Q: The target is a bacterial anti-sigma factor antagonist: MTVETKENGNEITIKPVGRLDTTTAPQLEIQINAVLEKAEQLILDFEELEYLSSAGLRVLLSAHKAFMKKGSGKMLICHVNETIYEVFEVTGFLDILNIE

The starting antibody Fv is: VH: QVQLQQSDAELVKPGASVKISCKASGYNFARITLHWVKQKPEQGLEWIGYIRLVIDETKYNEKFKGKATLTADKSSSTAYMQLNSLTSEDSAVYFCKMTGGRYWGQGTTLTVSS VL: DIVMTQSQKFMSTSLGNRVSVTCKASQNVNRRLAWFQQKPGQSPKTLIYSASRRKSGVPDRFTGSGSGTDFTLTINNVQSEDLAEYFCQQYKNSRLTFGGGTKLEIK

Folding the sequences together gives this model.
């Protein structure tokens, strides 16, 4: 998995490419944590994400909770393909995470 | 192919308990959230609660707290709803379904009759 | 709770016509809206999820539109097998709520 990051002021976009699984989830977690304090809008662009495991879901939940605890800023997940959307739907994470 | 297979219809006496099952196949059971829904004839659909297996969380509609208990057995890919202290008001068709709009069980008819 | 309202309880139409079933949410549900069909004595059959996405195997004469609070299920070229009750359901949050249903009658 590769991770592309763009910053435009307090709006930060992180684009993971490939698979978000047990071996790669920590890479995304590190990138999210690095921008947590300065981000008023974190966008996770899933356009090139092909797979999402339970480990990946836990990283996303932890990041969501971190923004809630911080009290400012929001995390948004976008460009989710049909396969990844179904994972969010069947896990019930659509009502936890902000997914477009 | 995702499939939710529910247990057969039940005829029970008032005051008894019943346990309705919902076996899921075609998806990783440990990752799903299953909801239970009540439908009485000529009435709307009523949400009972869910079990969210990825984080082992249950939540109930306040109306059904104490009436319904939701459990699951991950080894058999089966969710359960137990209904206690049955009355005629509990006579209905009960559905399990996944959170989204796509997957419904076939329904289990419960008749509570003296 | 997010209240889902289907103001049309009954609708009547003729074969081949176009009908629109409406559903209104009391709060923004984004695109987390499903439509399902139910015939007497049968389990619900999902037609549309995510407001406009047709479930596999559903004829393309069924279309969903809308987002936010106002949603429409459109049935083009109504067929005799479309005689049923149609419900909307929101899943914006895990406390699912349902519309009251719209019964479609075919003359």
């Amino acid at each position: 998995m590769t991770v592309e990051t763009k910053e435009n002021g307090n709006e930060i976009t992180i684009k993971p490419v490939g698979r978000l699984d047990t071996t790669t989830a920590p890479q995304l977690e590190i990138q999210i944590n690095a921008v947590l304090e300065k981000a008023e809008q974190l966008i996770l662009d899933f356009e090139e994400l092909e797979y999402l495991s339970s480990a990946g879901l836990r990283v996303l939940l932890s990041a969501h909770k971190a923004f809630m605890k911080k009290g400012s800023g929001k995390m948004l997940i976008c460009h989710v393909n049909e396969t990844i959307y179904e994972v969010f739907e069947v896990t019930g994470f659509l009502d936890i995470l902000n997914i477009e | 192919q995702v499939q939710l297979q529910q247990s057969d219809a039940e005829l029970v006496k008032p005051g008894a308990s019943v346990k309705i099952s919902c076996k899921a196949s075609g998806y990783n059971f440990a990752r799903i959230t299953l909801h239970w829904v009540k439908q009485k004839p000529e009435q709307g659909l009523e949400w009972i609660g869910y079990i969210r297996l990825v984080i082992d969380e249950t939540k109930y509609n306040e109306k059904f707290k104490g009436k319904a208990t939701l459990t699951a057995d991950k080894s058999s890919s089966t969710a359960y709803m137990q209904l206690n202290s049955l009355t005629s008001e509990d006579s209905a068709v009960y559905f399990c379904k996944m959170t989204g709009g796509r997957y419904w069980g076939q329904g289990t008819t419960l008749t509570v009759s003296s | 709770d997010i209240v889902m309202t289907q103001s049309q309880k009954f609708m009547s139409t003729s074969l081949g016509n176009r009908v629109s079933v409406t559903c209104k949410a009391s709060q923004n549900v984004n695109r987390r809206l499903a439509w399902f069909q139910q015939k007497p004595g049968q389990s619900p059959k999902t037609l549309i999820y995510s407001a406009s996405r047709r479930k596999s195997g559903v004829p393309d004469r069924f279309t969903g539109s809308g987002s936010g609070t106002d949603f429409t299920l459109t049935i083009n070229n109504v067929q005799s097998e479309d005689l049923a009750e149609y419900f909307c359901q929101q899943y914006k949050n895990s406390r699912l709520t349902f519309g009251g249903g719209t019964k479609l009658e075919i003359k």

Every structure here is modelled, so each effect on binding is a prediction, not a measurement.

What does HC T99G do?

A: HC T99 rests against target G92 (each chain is numbered sequentially, and residues without HC or LC are the target's). With glycine, predicted affinity rises, and this mutant becomes the parent. The glycine only grazes E89 and V90, but HC Y103 gains packing against E86 and V90, so removing the side chain may let the loop settle.

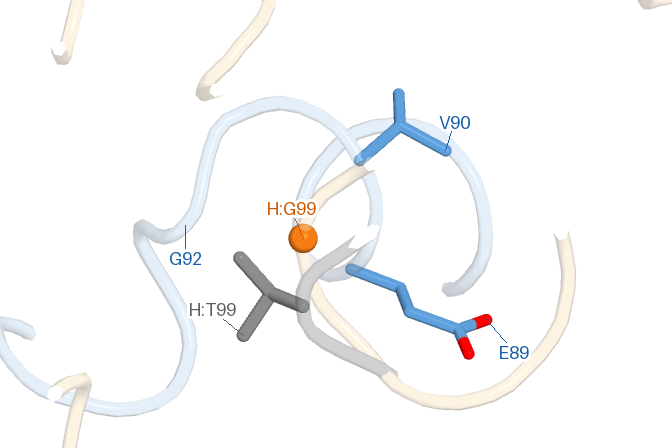
HC T99G beside target E89, V90 and G92, with the old side chain gray, the new orange and target residues blue. Throughout, dashed lines are the polar contacts of just the one model drawn; the text counts only contacts that most of the models share.

Q: What about HC Y27S + HC G101D + HC Y103N?

A: Both tyrosines lie against E86 and V90, HC Y103 also hydrogen-bonds to E86, and the HC G101 backbone bonds to E89. Predicted affinity falls sharply. No reliable pose emerges, but losing two rings and adding an acid near glutamates could both hurt.

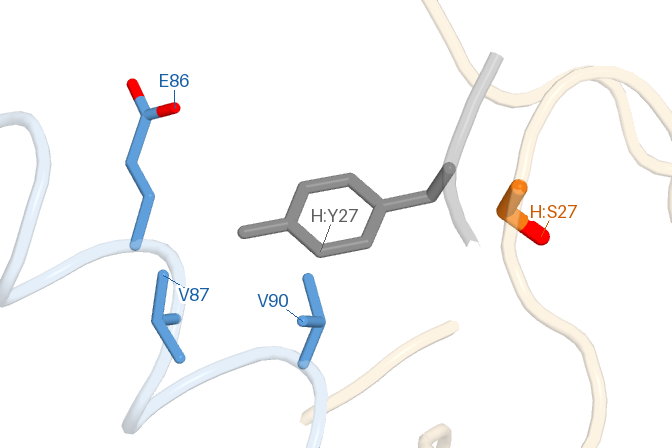
HC Y27S with target E86, V87 and V90.

Q: And HC V54T?

A: The valine touches F93. Predicted affinity holds about level, so the parent stays. Threonine, similar in shape, keeps that contact.

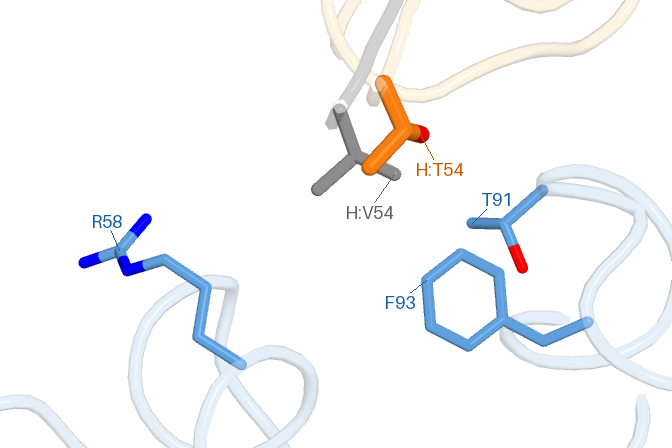
HC V54T with target R58, T91 and F93.

Q: How does HC R31I fare?

A: The arginine lies along S53 and S54, hydrogen-bonding to S54 and the L52 backbone. Predicted affinity rises, and the change is kept. Isoleucine nestles against S54, L57 and T91, suggesting that this partly nonpolar patch suits a compact hydrophobe better than a long, charged side chain.

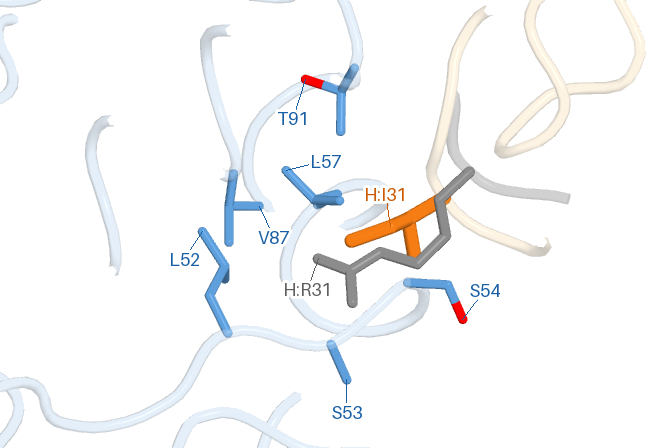
HC R31I with target L52, S53, S54, L57 and T91.

Q: What happens with HC R102L?

A: This CDR-H3 arginine forms salt bridges with E82, E86 and E89. Predicted affinity falls, leaving the parent in place. Leucine lies against E86 and E89 but cannot pair with their charges, which may be the cost in this parent.

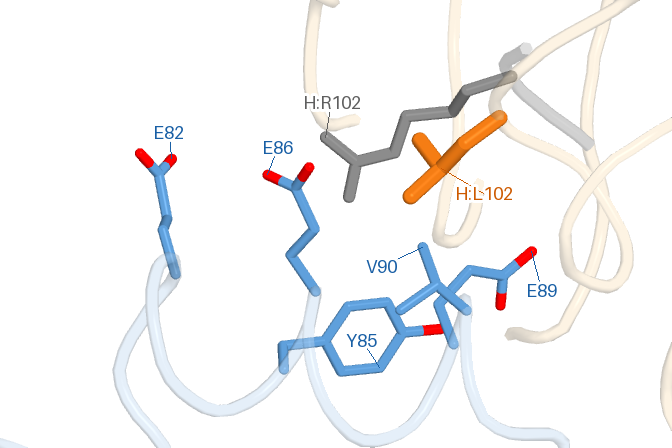
HC R102L with target E82, Y85, E86 and E89.

Q: What of HC G101A + LC R31D + LC S94G?

A: Only LC S94 has a steady contact, hydrogen-bonding to D95 through both backbone and side chain. Predicted affinity rises, and all three changes carry forward. HC A101 touches E89 and bonds to it through the backbone, LC G94 keeps the backbone bond to D95, and LC D31 has no steady partner. A closer fit around E89 may explain the gain, though no change is isolated.

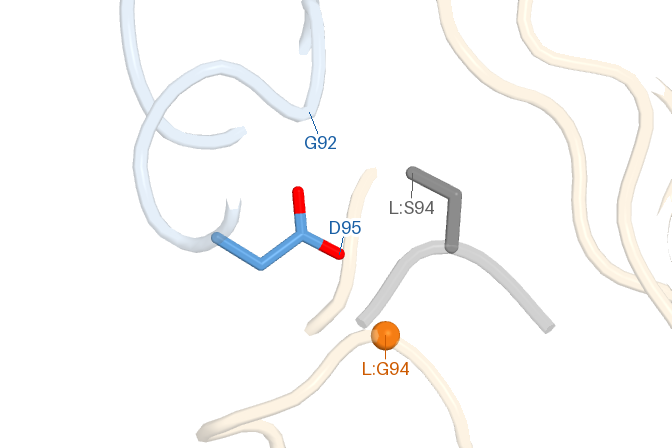
LC S94G with target G92 and D95.

Q: And HC I55L + HC G99D + LC Y91V?

A: HC I55 grazes L61, and HC G99 grazes E89 and V90. LC Y91 hydrogen-bonds to Y85 and leans on L94. Predicted affinity falls, so the mutant is dropped. The leucine packs against L61, but the aspartate sits near the like-charged D95 and the valine loses both tyrosine contacts. Those costs probably outweigh the added packing.

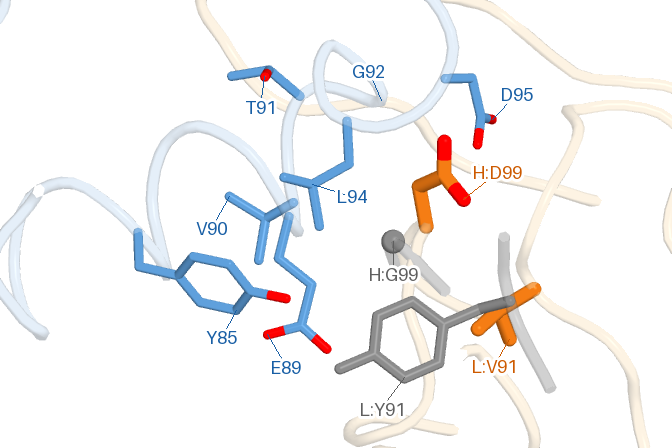
HC G99D and LC Y91V with target Y85, V90, G92, L94 and D95.

Q: What does HC A101K + HC Y103R + LC S50F do?

A: HC A101 contacts E89, HC Y103 contacts E86 and V90, and LC S50 touches Y85. Predicted affinity falls steeply. The complex cannot be placed with confidence, so any reason is tentative: larger side chains may crowd the site, and extra positive charge may not make up for the lost tyrosine.

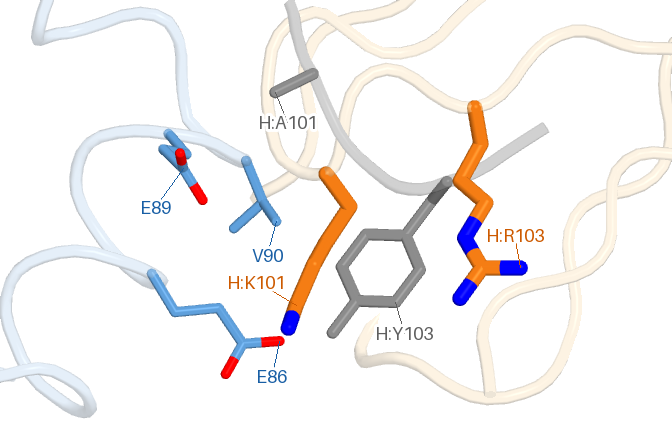
HC A101K and HC Y103R with target E86, E89 and V90.

Q: How about HC I31H + HC T33Y + LC R32F?

A: HC I31 sits against S54 and T91, while HC T33 hydrogen-bonds to the backbones of V90 and T91. LC R32 touches L94 and bonds to the I99 backbone. There is a large fall in predicted affinity. Histidine bonds to S54 but leaves T91, tyrosine keeps the V90 bond but loses the T91 bond, and phenylalanine retains only L94. Giving up hydrogen bonds to the target's backbone is a plausible cause.

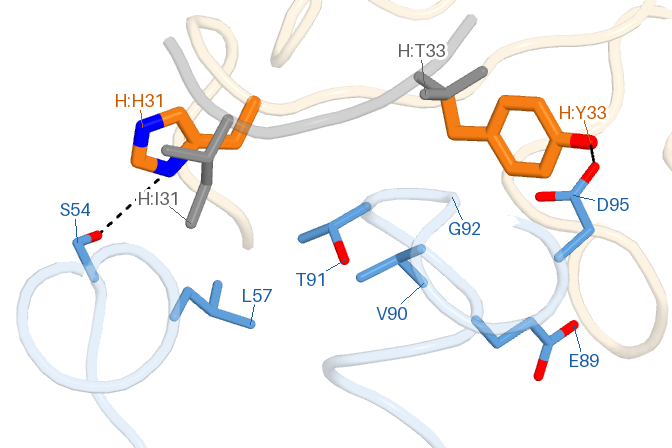
HC T33Y and HC I31H with target S54, L57, V90, T91 and G92.

Q: And HC R52K + HC I55T + LC Y49R?

A: HC R52 pairs with D95 and touches I96, and HC I55 brushes L61. The framework residue LC Y49 bonds to E82 and lies against it and Y85. Predicted affinity falls a long way. Lysine bonds to the T91 backbone instead of D95, and threonine still brushes L61. LC R49 gains salt bridges with E82 and E89, but HC A101 loses hold of E89. The new charge pairs apparently do not repay the lost contacts.

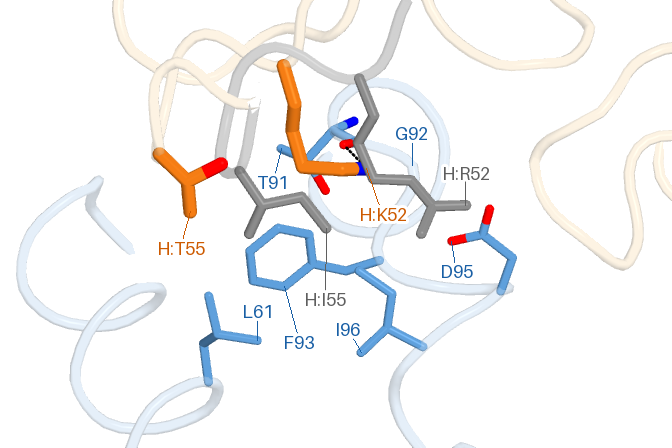
HC R52K and HC I55T with target L61, T91, D95 and I96.

Q: What comes of LC N93G?

A: This CDR-L3 asparagine only skims D95. Predicted affinity is essentially unchanged, and the parent is retained. Glycine skims D95 too, so the side chain seems to add little.

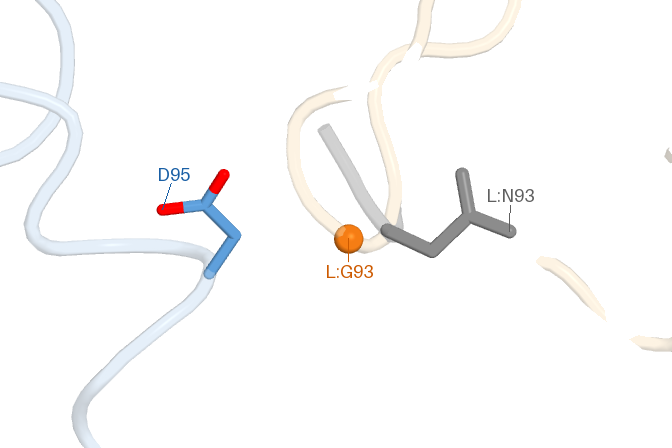
LC N93G with target D95.

Q: What about HC I32L + HC R102L + LC N93G?

A: HC I32 lightly touches V90 and T91, HC R102 pairs with E82, E86 and E89, and LC N93 skims D95. Predicted affinity rises, making this the parent. HC L32 packs against V90, HC L102 keeps packing on E86 and E89 and a backbone bond to E89, and the LC G93 backbone bonds to D95. HC G100 gains a backbone bond to E89.

Alone, HC R102L lowers predicted affinity in an earlier parent and LC N93G is neutral. The gain could therefore come from HC I32L, from the combination, or from the altered loop around HC L102.

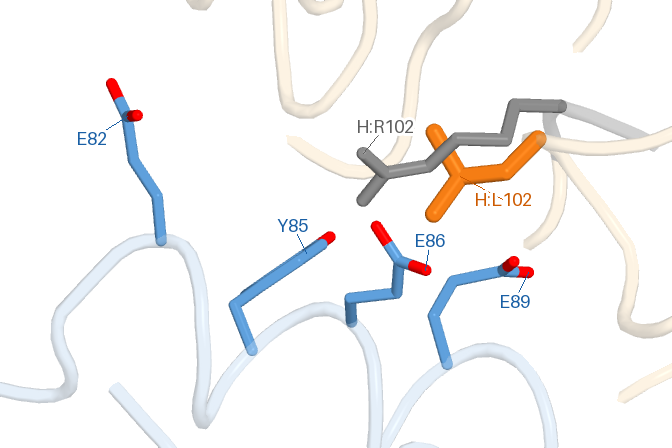
HC R102L with target E82, Y85, E86 and E89.

Q: How does HC T33R do?

A: The threonine bonds backbone to backbone with V90, and through its hydroxyl to the T91 backbone. Predicted affinity falls sharply. There is no dependable pose; arginine is probably too long for a spot so close to the target's main chain.

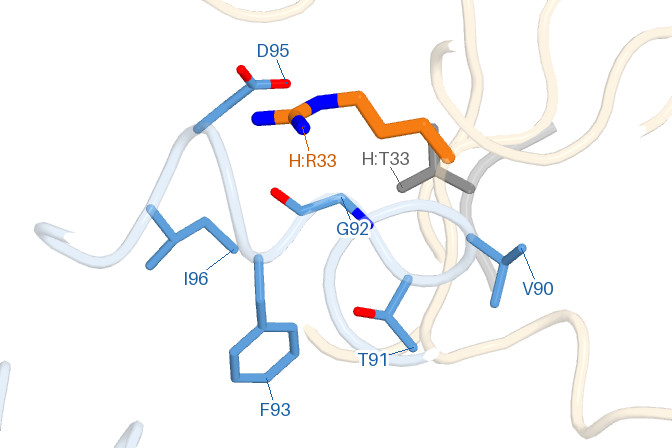
HC T33R laid onto the parent's pose, with target V90, T91, G92 and D95.

Q: And HC T33Y + LC R32V + LC Y91M?

A: HC T33 makes those same two bonds, LC R32 now holds L94 and pairs with D95, and LC Y91 bonds to Y85. Predicted affinity falls far below the parent's. The new tyrosine presses on T91 and G92 without the T91 bond, valine has no steady contact, and methionine touches D95 instead of Y85. Every mutant with a bulky replacement for HC T33 fares badly, though the LC losses may matter as well.

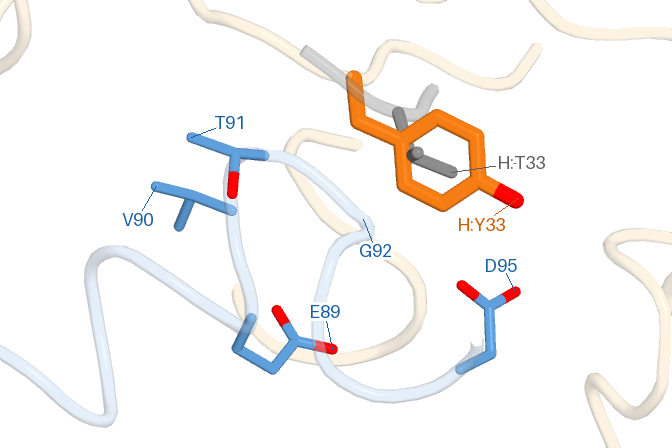
HC T33Y with target V90, T91, G92 and D95.

Q: What does HC L32M do?

A: This CDR-H1 leucine packs against V90. With methionine, predicted affinity falls. It only brushes V90 and T91, as isoleucine does, and HC L102 loses its backbone bond to E89. Shape seems to count here beyond hydrophobicity.

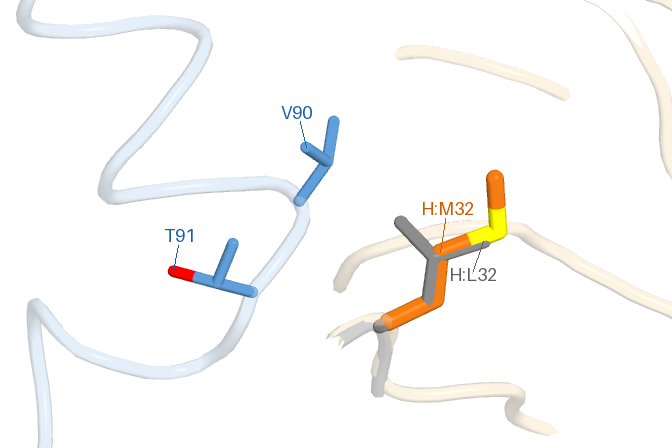
HC L32M with target V90 and T91.

Q: What happens with HC Y103D?

A: The tyrosine hydrogen-bonds to E86 and lies across E86 and V90. Predicted affinity falls steeply. Aspartate makes no lasting contact, and HC Y27 loses E86 too. The likely cause is loss of the ring together with repulsion from the acidic helix.

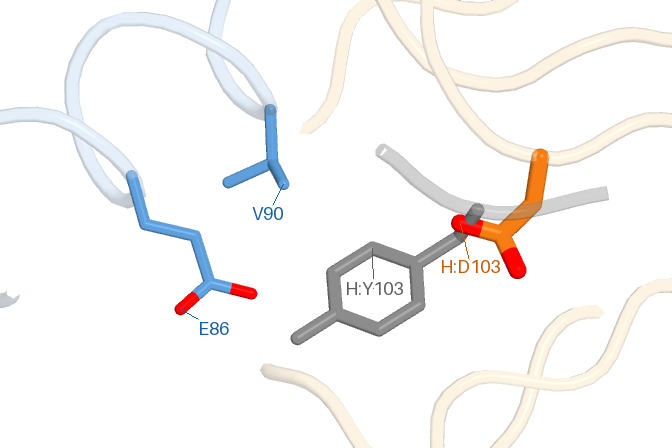
HC Y103D with target E86 and V90.

Q: And HC Y27M + LC Y49Q + LC G93D?

A: HC Y27 bonds to E86 and packs against E86 and V90, LC Y49 rests on Y85, and the LC G93 backbone bonds to D95. The fall in predicted affinity is large. Methionine keeps the packing without the hydrogen bond, and aspartate scarcely reaches D95, which may repel it. Glutamine bonds to E89 while HC G100 and HC A101 lose their bonds to it, hinting at competition for that glutamate.

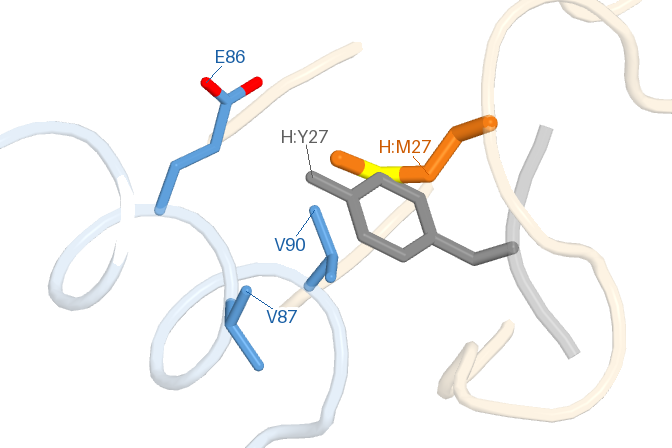
HC Y27M with target E86, V87 and V90.

Q: Which design is best overall?

A: The parent carrying HC R31I + HC I32L + HC T99G + HC G101A + HC R102L + LC R31D + LC N93G + LC S94G. Its predicted affinity is far above the start's, and its interface is modelled with confidence.

Its sequence is: VH: QVQLQQSDAELVKPGASVKISCKASGYNFAILTLHWVKQKPEQGLEWIGYIRLVIDETKYNEKFKGKATLTADKSSSTAYMQLNSLTSEDSAVYFCKMGGALYWGQGTTLTVSS VL: DIVMTQSQKFMSTSLGNRVSVTCKASQNVNDRLAWFQQKPGQSPKTLIYSASRRKSGVPDRFTGSGSGTDFTLTINNVQSEDLAEYFCQQYKGGRLTFGGGTKLEIK

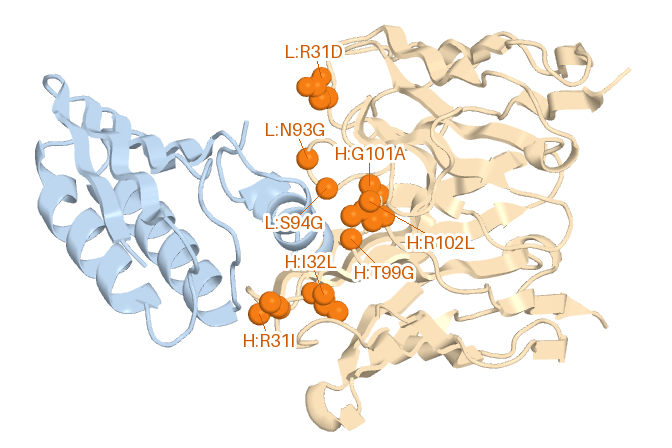
The final complex, with the target pale blue, the binder pale orange and side chains that differ from the start as orange spheres.

Q: What does this target want from a binder?

A: The predictions favor a close fit along the stretch from Y85 to D95. V90 takes nonpolar packing from HC L32 and HC M98, and from HC Y27 and HC Y103, whose hydroxyls also bond to E86. Small, polar HC T33 meets the target's backbone. A compact hydrophobe suits HC position 31, while HC position 54 accepts valine or threonine against F93.

Much of the favored bonding to acids comes from backbone: HC G100, HC A101 and HC L102 to E89, with glycine preferred at HC position 99, and LC G93 and LC G94 to D95. HC R52 and LC R32 add salt bridges to D95, and LC Y49 and LC Y91 engage Y85.

The predictions disfavor bulk at HC position 33, methionine at HC position 32 and loss of HC Y103. Combined mutants also argue, less directly, against removing the other interface tyrosines or the arginines at D95, and against placing acids near E89 or D95. Adding positive charge is no shortcut: on this acidic surface, the models favor fit and preserved hydrogen bonds.